# Designing an antibody Fv against a Chryseobacterium HRDC domain-containing protein

The target is an HRDC domain-containing protein from Chryseobacterium, possibly just one domain of it. The site is a mostly helical surface in its C-terminal half, mixing polar and hydrophobic side chains.

Target sequence: MMKIKVLQIRISERFQHPDECLVNDFLDRHEIIQMNAKLIEDETNYWSILIYYKNKSASTVPQKFFVASEKELSEDEKLIFSELRKWRMSKSKDLRLMPFMICHNTHLFSIAKYKPQTAEELLHIKGFNESKIKKYGLEIIEVLQNV

Starting Fv: VH: QVQLQQSDAELVKPGASVKISCKASGYTYTYVKIHWVKQKPEQGLEWIGYINLENDETKYNEKFKGKATLTADKSSSTAYMQLNSLTSEDSAVYFCKMGLIAYWGQGTTLTVSS VL: DIVMTQSQKFMSTSLGNRVSVTCKASQNIRNHLAWFQQKPGQSPKTLIYSASWQYSGVPDRFTGSGSGTDFTLTINNVQSEDLAEYFCQQWLELPLTFGGGTKLEIK

Predicted starting complex, target first:
Amino acid sequence: MMKIKVLQIRISERFQHPDECLVNDFLDRHEIIQMNAKLIEDETNYWSILIYYKNKSASTVPQKFFVASEKELSEDEKLIFSELRKWRMSKSKDLRLMPFMICHNTHLFSIAKYKPQTAEELLHIKGFNESKIKKYGLEIIEVLQNV
Amino acid sequence: QVQLQQSDAELVKPGASVKISCKASGYTYTYVKIHWVKQKPEQGLEWIGYINLENDETKYNEKFKGKATLTADKSSSTAYMQLNSLTSEDSAVYFCKMGLIAYWGQGTTLTVSS
Amino acid sequence: DIVMTQSQKFMSTSLGNRVSVTCKASQNIRNHLAWFQQKPGQSPKTLIYSASWQYSGVPDRFTGSGSGTDFTLTINNVQSEDLAEYFCQQWLELPLTFGGGTKLEIK
Repeated sequence: MMKIKVLQIRISERFQHPDECLVNDFLDRHEIIQMNAKLIEDETNYWSILIYYKNKSASTVPQKFFVASEKELSEDEKLIFSELRKWRMSKSKDLRLMPFMICHNTHLFSIAKYKPQTAEELLHIKGFNESKIKKYGLEIIEVLQNV
Repeated sequence: QVQLQQSDAELVKPGASVKISCKASGYTYTYVKIHWVKQKPEQGLEWIGYINLENDETKYNEKFKGKATLTADKSSSTAYMQLNSLTSEDSAVYFCKMGLIAYWGQGTTLTVSS
Repeated sequence: DIVMTQSQKFMSTSLGNRVSVTCKASQNIRNHLAWFQQKPGQSPKTLIYSASWQYSGVPDRFTGSGSGTDFTLTINNVQSEDLAEYFCQQWLELPLTFGGGTKLEIK
């Protein structure tokens, strides 16, 4: 059963990589029939991408962004992961919790590669819900903005 | 807990220079950007620039290039802002802040006597 | 530069009322909008980030809404301690820019 999806890739140094990651994740999770792209000139230029697709035979709920292993990270992304891990350690000490009770390494890998800039973008990370964002979202965004 | 402690209020004469400090503590990660913001009565807030305490990387608002110079001492986790050729237009409260949106210093009042 | 505009410089209300403070960006900033409270003689305090997300420890009566260019901070059940100036800030790009502020008086 054919479906359509429209995604966008903003052309900017800050946003292009996260947008590309989201598009690539969608492409990996679905059987792609056809793709069309058009450059839209606006205050921020972006690619509008129209995707014709089918769900794969093992039908699944649309997956959020997920990175399973540190091996999937570039050197710049590993630097971000290192800073996020330092933040998690500090937070775990302050709250007297084990680090994994704050969030898992896969959350940090996913955040380091996706590079969310807002709380809404954190919702795209597999395993991150509104509760975690309310507790940690601003601090995570601030860590990312400092690297 | 992240804390930002700024130096005391300053009273200076026109034409002088002043150096305001901001000491950051309570963080454990390596890269920290200290931003500076000017607040004048009735005119609101203006972003001056930032300095990264780890590597001394700076960015300035074009409006403040030549007026402000940002420096840092990594060993003391302290950022400095020097303001040159002071005029009455430089009288304001100056804040440091850590990051883009979260942690603010207590402010340093600068008065340039006319 | 992205210009942030708060058209209401001054607002007066009574305890228990609901007030709305507006902020308009000169271009699409998506959700890169924060709201701050500044009480007289104090430094700013973060209330809302990412347009609608409450910062930790902020009372539930403070809510944010909007995206793109039009944003609203809503204060429900106004309390006497809410006497302050409220301003918005964008962080989509440098230079960081701020709204001119809205002073709230409580009768």

Numbering is sequential along each chain. All structures and binding effects are model predictions, so experiments might show something different. The starting Fv serves as the current lead until a variant displaces it.

## Round 1

The replacements are heavy-chain p.Tyr31Ile and p.Lys33Asn, both in CDR-H1. Tyr31 rests against target Leu79 and Glu83, while Lys33 hydrogen-bonds to target Gln145 and Asn146. The variant shows poorer predicted binding. Ile31 adds contacts with Asn146 and Val147, but Asn33 bonds only to Asn146, perhaps being too short to reach the Gln145 backbone.

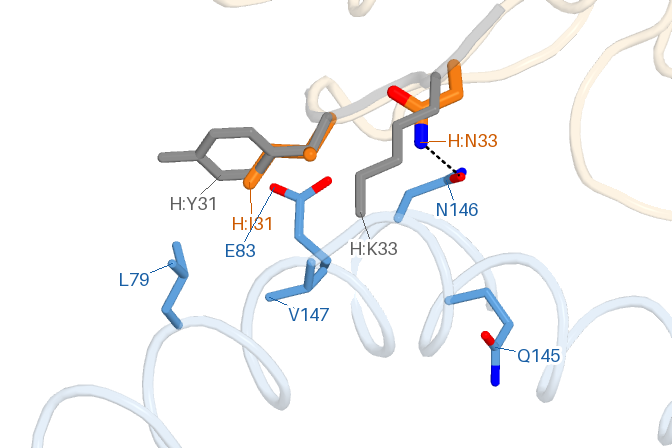
Heavy-chain p.Tyr31Ile and p.Lys33Asn near target Glu83, Gln145 and Asn146, with old side chains gray, new ones orange and target residues blue. Dashes in these pictures mark polar contacts in a single prediction; the text counts only contacts that most of the models share.

## Round 2

Heavy-chain p.Tyr29Asp is paired with light-chain p.His32Gln. Tyr29 lies against target Lys86, Trp87 and Val143; His32 bonds to target Gln117 and touches Thr118. The modelled grip is far looser than before. No reliable pose emerges, though an acid near target Glu83 could plausibly be repelled.

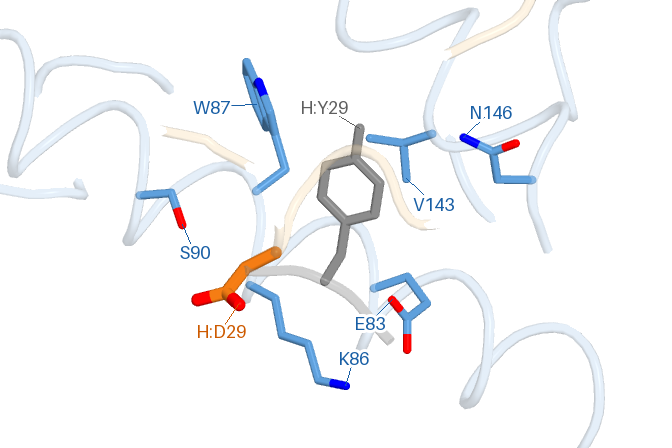
Heavy-chain p.Tyr29Asp with target Glu83, Lys86, Trp87 and Val143.

## Round 3

Heavy-chain p.Tyr29Trp accompanies light-chain p.Tyr49Pro and p.Trp91Phe. Tyr29 covers the patch around target Trp87, and Trp91 grazes target Gln117 and Thr118. Framework Tyr49 contacts target Ala119, Gly137, Leu138 and Ile141 and bonds to the Ile133 and Leu138 backbones. The predicted call is worse.

Trp29 loses Lys86, Phe91 meets Thr118, and Pro49 keeps only Leu138. Light-chain Ser50 also loses its bond to the Ala119 backbone, suggesting that proline disturbs its neighbor.

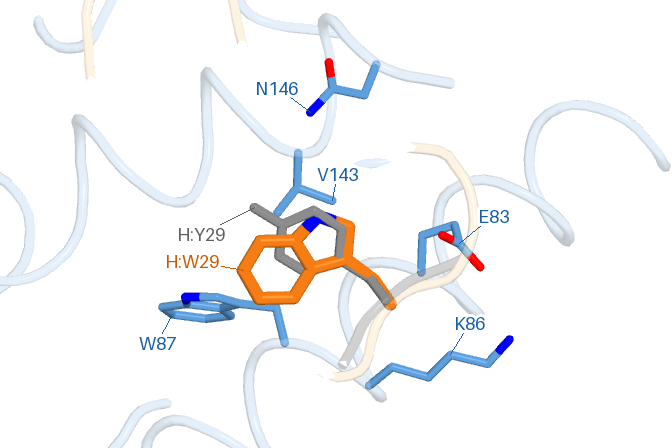
Heavy-chain p.Tyr29Trp with target Lys86, Trp87 and Val143.

## Round 4

Heavy-chain p.Ala102Lys and p.Tyr103Lys, in CDR-H3, join light-chain p.Tyr49Trp. Ala102 touches target Leu138 and bonds through its backbone to Glu142, Tyr103 skims target Glu139, and Tyr49 sits against target Leu138 and Ile141. The variant is predicted to bind far less avidly than the current lead. Its placement is uncertain, but added bulk around Leu138 may outweigh any attraction between the lysines and the glutamates.

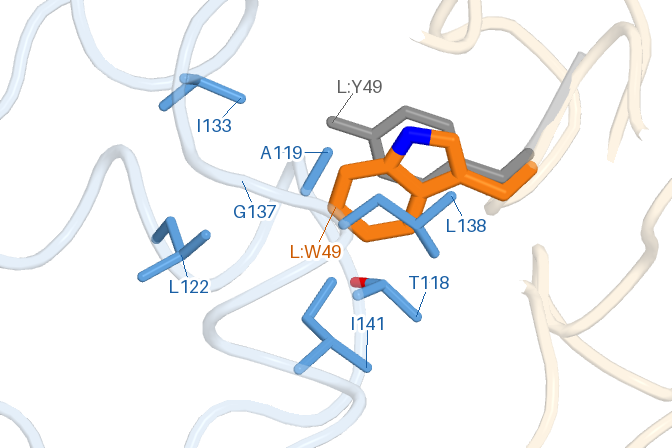
Light-chain p.Tyr49Trp, overlaid on the earlier pose, with target Ala119, Leu138 and Ile141.

## Round 5

This round tests heavy-chain p.Tyr31Asn and p.Leu100Asn. Tyr31 leans on target Leu79 and Glu83; Leu100 leans on target Gln145, with a backbone bond to Glu142. The variant behaves as a compromised binder in the model. Asn100 gains a hydrogen bond to Gln145, but Asn31 hardly reaches the target and heavy-chain Tyr29 loses Trp87. One new bond probably cannot repay the lost packing.

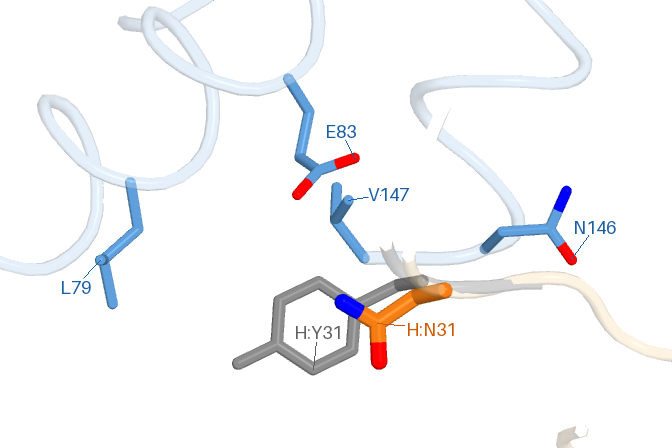
Heavy-chain p.Tyr31Asn with target Leu79, Glu83 and Asn146.

## Round 6

Heavy-chain p.Val32Ile comes with light-chain p.Ser50Lys and p.Tyr55Arg, both in CDR-L2. Val32 brushes target Asn146, Ser50 nestles against target Thr118 and Ala119, and Tyr55 contacts target Leu138. Predicted binding is much poorer. The model yields no dependable complex. Lysine may not fit the serine's space, and arginine would put charge beside a hydrophobic leucine.

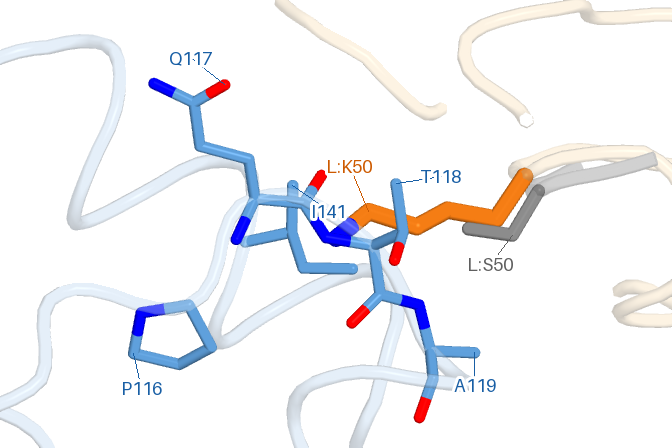
Light-chain p.Ser50Lys, overlaid on the earlier pose, with target Thr118 and Ala119.

## Round 7

The replacements are heavy-chain p.Tyr31Asp, p.Gly99Val and p.Ile101Leu. Tyr31 contacts target Leu79 and Glu83, Gly99 lies at the fringe of target Glu142 and Asn146, and Ile101 touches target Leu138 while its backbone bonds to Glu142. The computed grip is far looser, with no trustworthy pose. Asp31 could repel Glu83, or valine could distort CDR-H3.

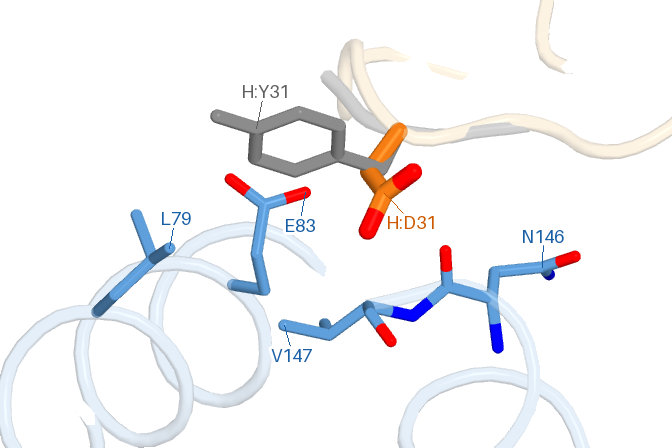
Heavy-chain p.Tyr31Asp, overlaid on the earlier pose, with target Leu79 and Glu83.

## Round 8

Heavy-chain p.Tyr29Gln is combined with light-chain p.His32Asn. Tyr29 contacts target Lys86, Trp87 and Val143, and His32 contacts target Gln117 and Thr118. The predicted call is better, and the variant becomes the current lead.

Gln29 keeps Val143 and bonds to the target Glu83 backbone, while Asn32 preserves the bond to Gln117. Heavy-chain Thr28 loses its bond to target Lys86. A long, neutral amide may suit position 29 by combining packing with hydrogen bonding, although either replacement could be responsible.

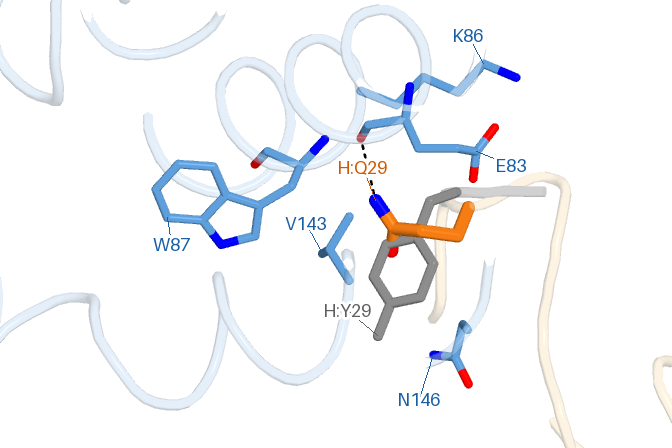
Heavy-chain p.Tyr29Gln with target Glu83, Trp87 and Val143.

## Round 9

Heavy-chain p.Gln29Leu and p.Tyr31His alter two residues that bond to target Glu83. Gln29 also touches target Val143, and Tyr31 now touches Val147. The variant is expected to bind far less avidly than the current lead. Leu29 keeps only Val143 and His31 makes just glancing contact, so losing both bonds to Glu83 is the likely cause.

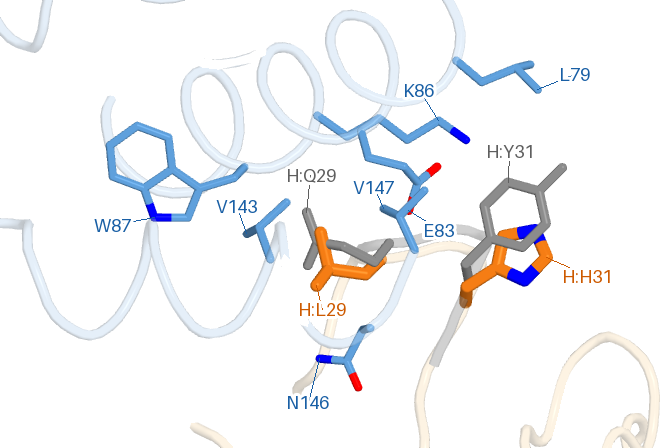
Heavy-chain p.Gln29Leu and p.Tyr31His with target Glu83, Val143 and Val147.

## Round 10

Heavy-chain p.Gln29Tyr restores the original residue, alongside light-chain p.Leu92Asn. Gln29 engages target Glu83 and Val143, whereas Leu92 only grazes target Gln117. The variant is modelled as a compromised binder. Tyr29 recovers Lys86 and Trp87 but lacks the Glu83 bond, and Asn92 makes no lasting contact. This supports glutamine at position 29 without isolating its effect.

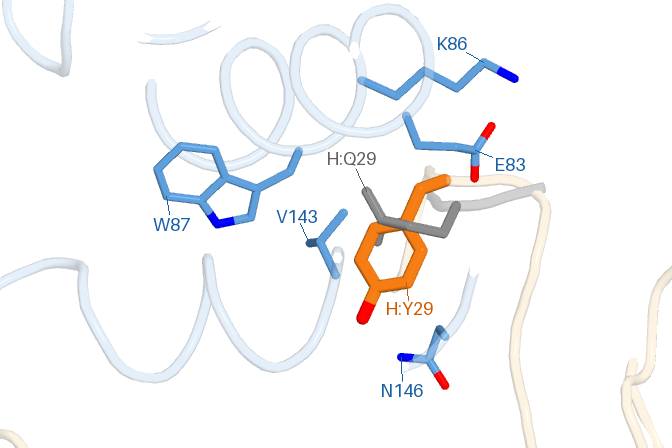
Heavy-chain p.Gln29Tyr with target Glu83, Lys86, Trp87 and Val143.

## Round 11

The replacements are light-chain p.Tyr49Ser and p.Ser52Lys. Tyr49 bonds to the target Ile133 and Leu138 backbones and touches Gly137 and Ile141; Ser52 has no steady partner. The variant shows better predicted binding and becomes the current lead.

Ser49 keeps only Leu138, but Lys52 forms a salt bridge with target Glu120, and light-chain Trp53 gains contact with Glu120 and Leu138. These gains apparently outweigh the lost tyrosine contacts and the bonds dropped by heavy-chain Ala102 and light-chain Asn32.

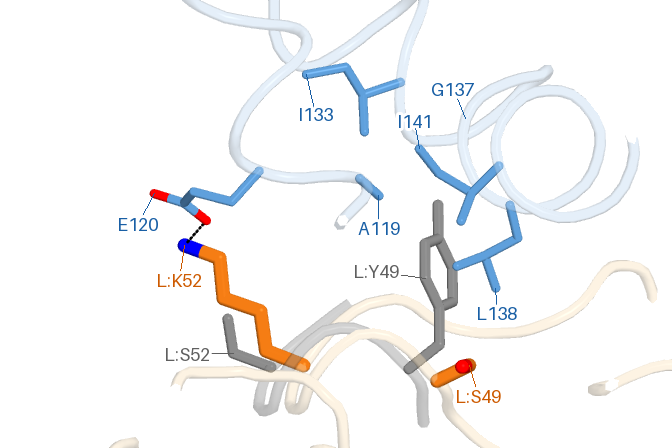
Light-chain p.Tyr49Ser and p.Ser52Lys with target Glu120, Ile133 and Leu138.

## Round 12

Heavy-chain p.Thr28Asn and p.Thr30Ser join light-chain p.Tyr55Trp. Thr28 touches target Ser90, Thr30 bonds to target Glu83 and Lys86, and Tyr55 touches target Leu138. The predicted grip is far looser than before. Asn28 and Trp55 keep those partners, but Ser30 scarcely engages, and heavy-chain Gln29 and Tyr31 lose their Glu83 bonds. Threonine's methyl group may help hold this loop in its bonding shape.

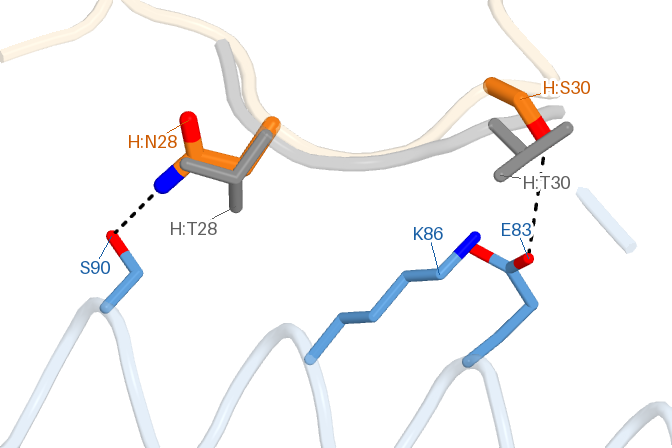
Heavy-chain p.Thr30Ser and p.Thr28Asn with target Glu83, Lys86 and Ser90.

## Round 13

Heavy-chain p.Tyr31Phe accompanies light-chain p.Asn31Gly and p.Trp91Gln. Tyr31 contacts target Glu83, Asn31 now rests on target Thr118, and Trp91 now meets target Gln117, Thr118 and Ile141. The computed call is better, and all three carry forward in the current lead.

Phe31 keeps the backbone bond to Glu83 and touches target Val147, suggesting that the hydroxyl is dispensable. Gly31 and Gln91 largely withdraw, while heavy-chain Ile101 gains Ile141, possibly using room the tryptophan leaves.

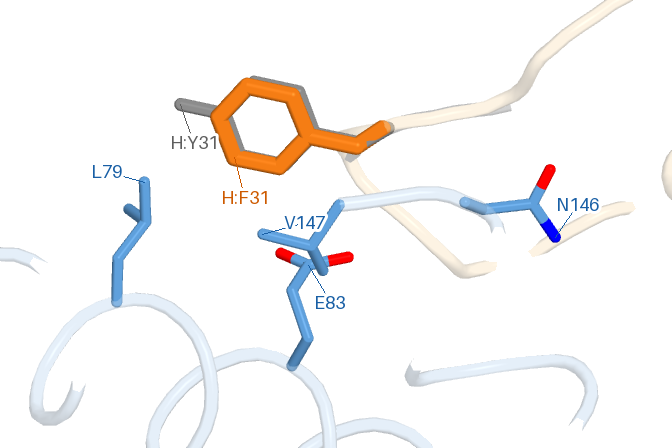
Heavy-chain p.Tyr31Phe with target Glu83 and Val147.

## Round 14

This round tests heavy-chain p.Thr30His, p.Leu100His and p.Ala102Tyr. Thr30 bonds to target Glu83 and Lys86, and Leu100 touches target Gln145. In the current lead, the Leu100 and Ala102 backbones both bond to target Glu142. The variant is predicted to bind less avidly than the current lead.

His100 adds a bond to Gln145, but His30 keeps only its backbone bond to Glu83, and Tyr102 touches Glu142 without bonding. Heavy-chain Ile101 also loses target Ile141, so the larger rings may fit poorly.

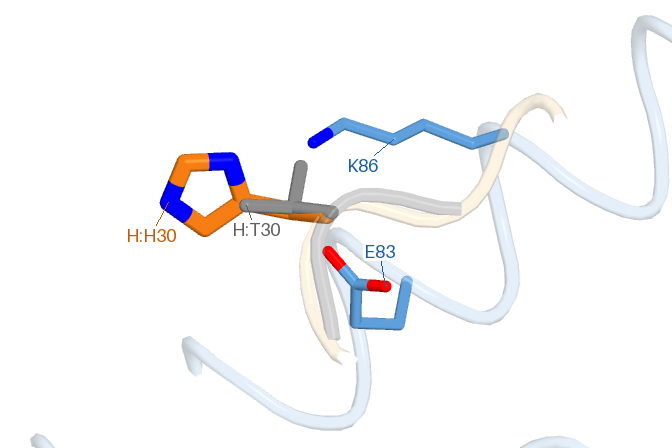
Heavy-chain p.Thr30His with target Glu83 and Lys86.

## Round 15

The replacements are heavy-chain p.Gln29Lys and p.Ala102Phe. Gln29 now bonds to target Glu83 and the Trp87 backbone, and the Ala102 backbone bonds to target Glu142. The variant behaves as a compromised binder in the prediction. Lys29 forms a salt bridge with Glu142, and Phe102 lies against target Leu138, Glu139 and Glu142. The hydrogen bonds they give up are probably worth more.

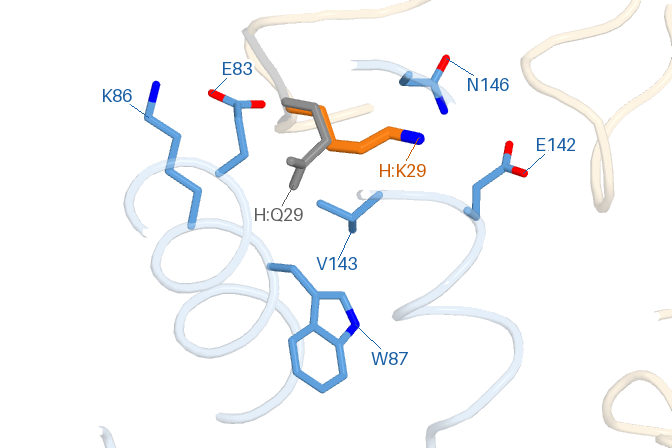
Heavy-chain p.Gln29Lys with target Glu83, Trp87 and Glu142.

## Round 16

Light-chain p.Gly31Ile is paired with p.Ser50Arg. Gly31 skims target Thr118, while Ser50 touches Thr118 and bonds to the Ala119 backbone. The variant shows much poorer predicted binding. No convincing pose results, but crowding near Thr118 would fit both this round and the earlier lysine at position 50.

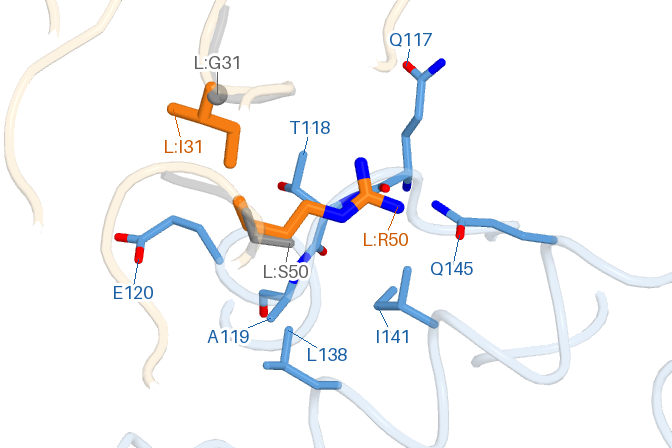
Light-chain p.Ser50Arg and p.Gly31Ile, overlaid on the earlier pose, with target Thr118 and Ala119.

## The final design

The overall best is the round 13 variant, which has a confidently modelled interface and is predicted to bind far better than the start. It carries heavy-chain p.Tyr29Gln and p.Tyr31Phe, plus light-chain p.Asn31Gly, p.His32Asn, p.Tyr49Ser, p.Ser52Lys and p.Trp91Gln.

Final Fv: VH: QVQLQQSDAELVKPGASVKISCKASGYTQTFVKIHWVKQKPEQGLEWIGYINLENDETKYNEKFKGKATLTADKSSSTAYMQLNSLTSEDSAVYFCKMGLIAYWGQGTTLTVSS VL: DIVMTQSQKFMSTSLGNRVSVTCKASQNIRGNLAWFQQKPGQSPKTLISSAKWQYSGVPDRFTGSGSGTDFTLTINNVQSEDLAEYFCQQQLELPLTFGGGTKLEIK

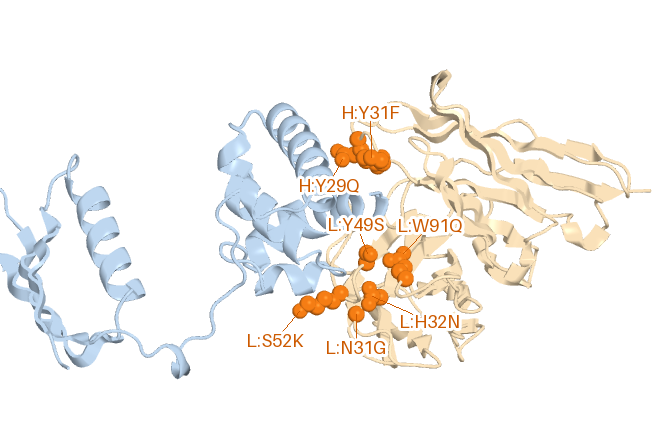
The final complex, with the target pale blue, the binder pale orange and side chains that differ from the start as orange spheres.

## What the target wants

Every round changes several residues, so individual preferences are inferences. Around target Glu83, the predictions favor a heavy-chain hydrogen-bond network: a neutral amide at Gln29, a branched hydroxyl side chain at Thr30 and a phenyl ring at Phe31. Heavy-chain Lys33 supplies the reach to target Gln145 and Asn146. Heavy-chain Leu100, Ile101 and a small Ala102 hold target Glu142 through their backbones, with Ile101 covering Leu138 and Ile141.

On the light chain, the predictions favor small residues at Gly31, Ser49 and Ser50, a positive Lys52 opposite target Glu120, and aromatic Trp53 and Tyr55 against target Leu138. They disfavor acids near target Glu83, bulk at heavy-chain position 102, long basic side chains at light-chain position 50, and new contacts that cost the existing bonds to Glu83 or Glu142.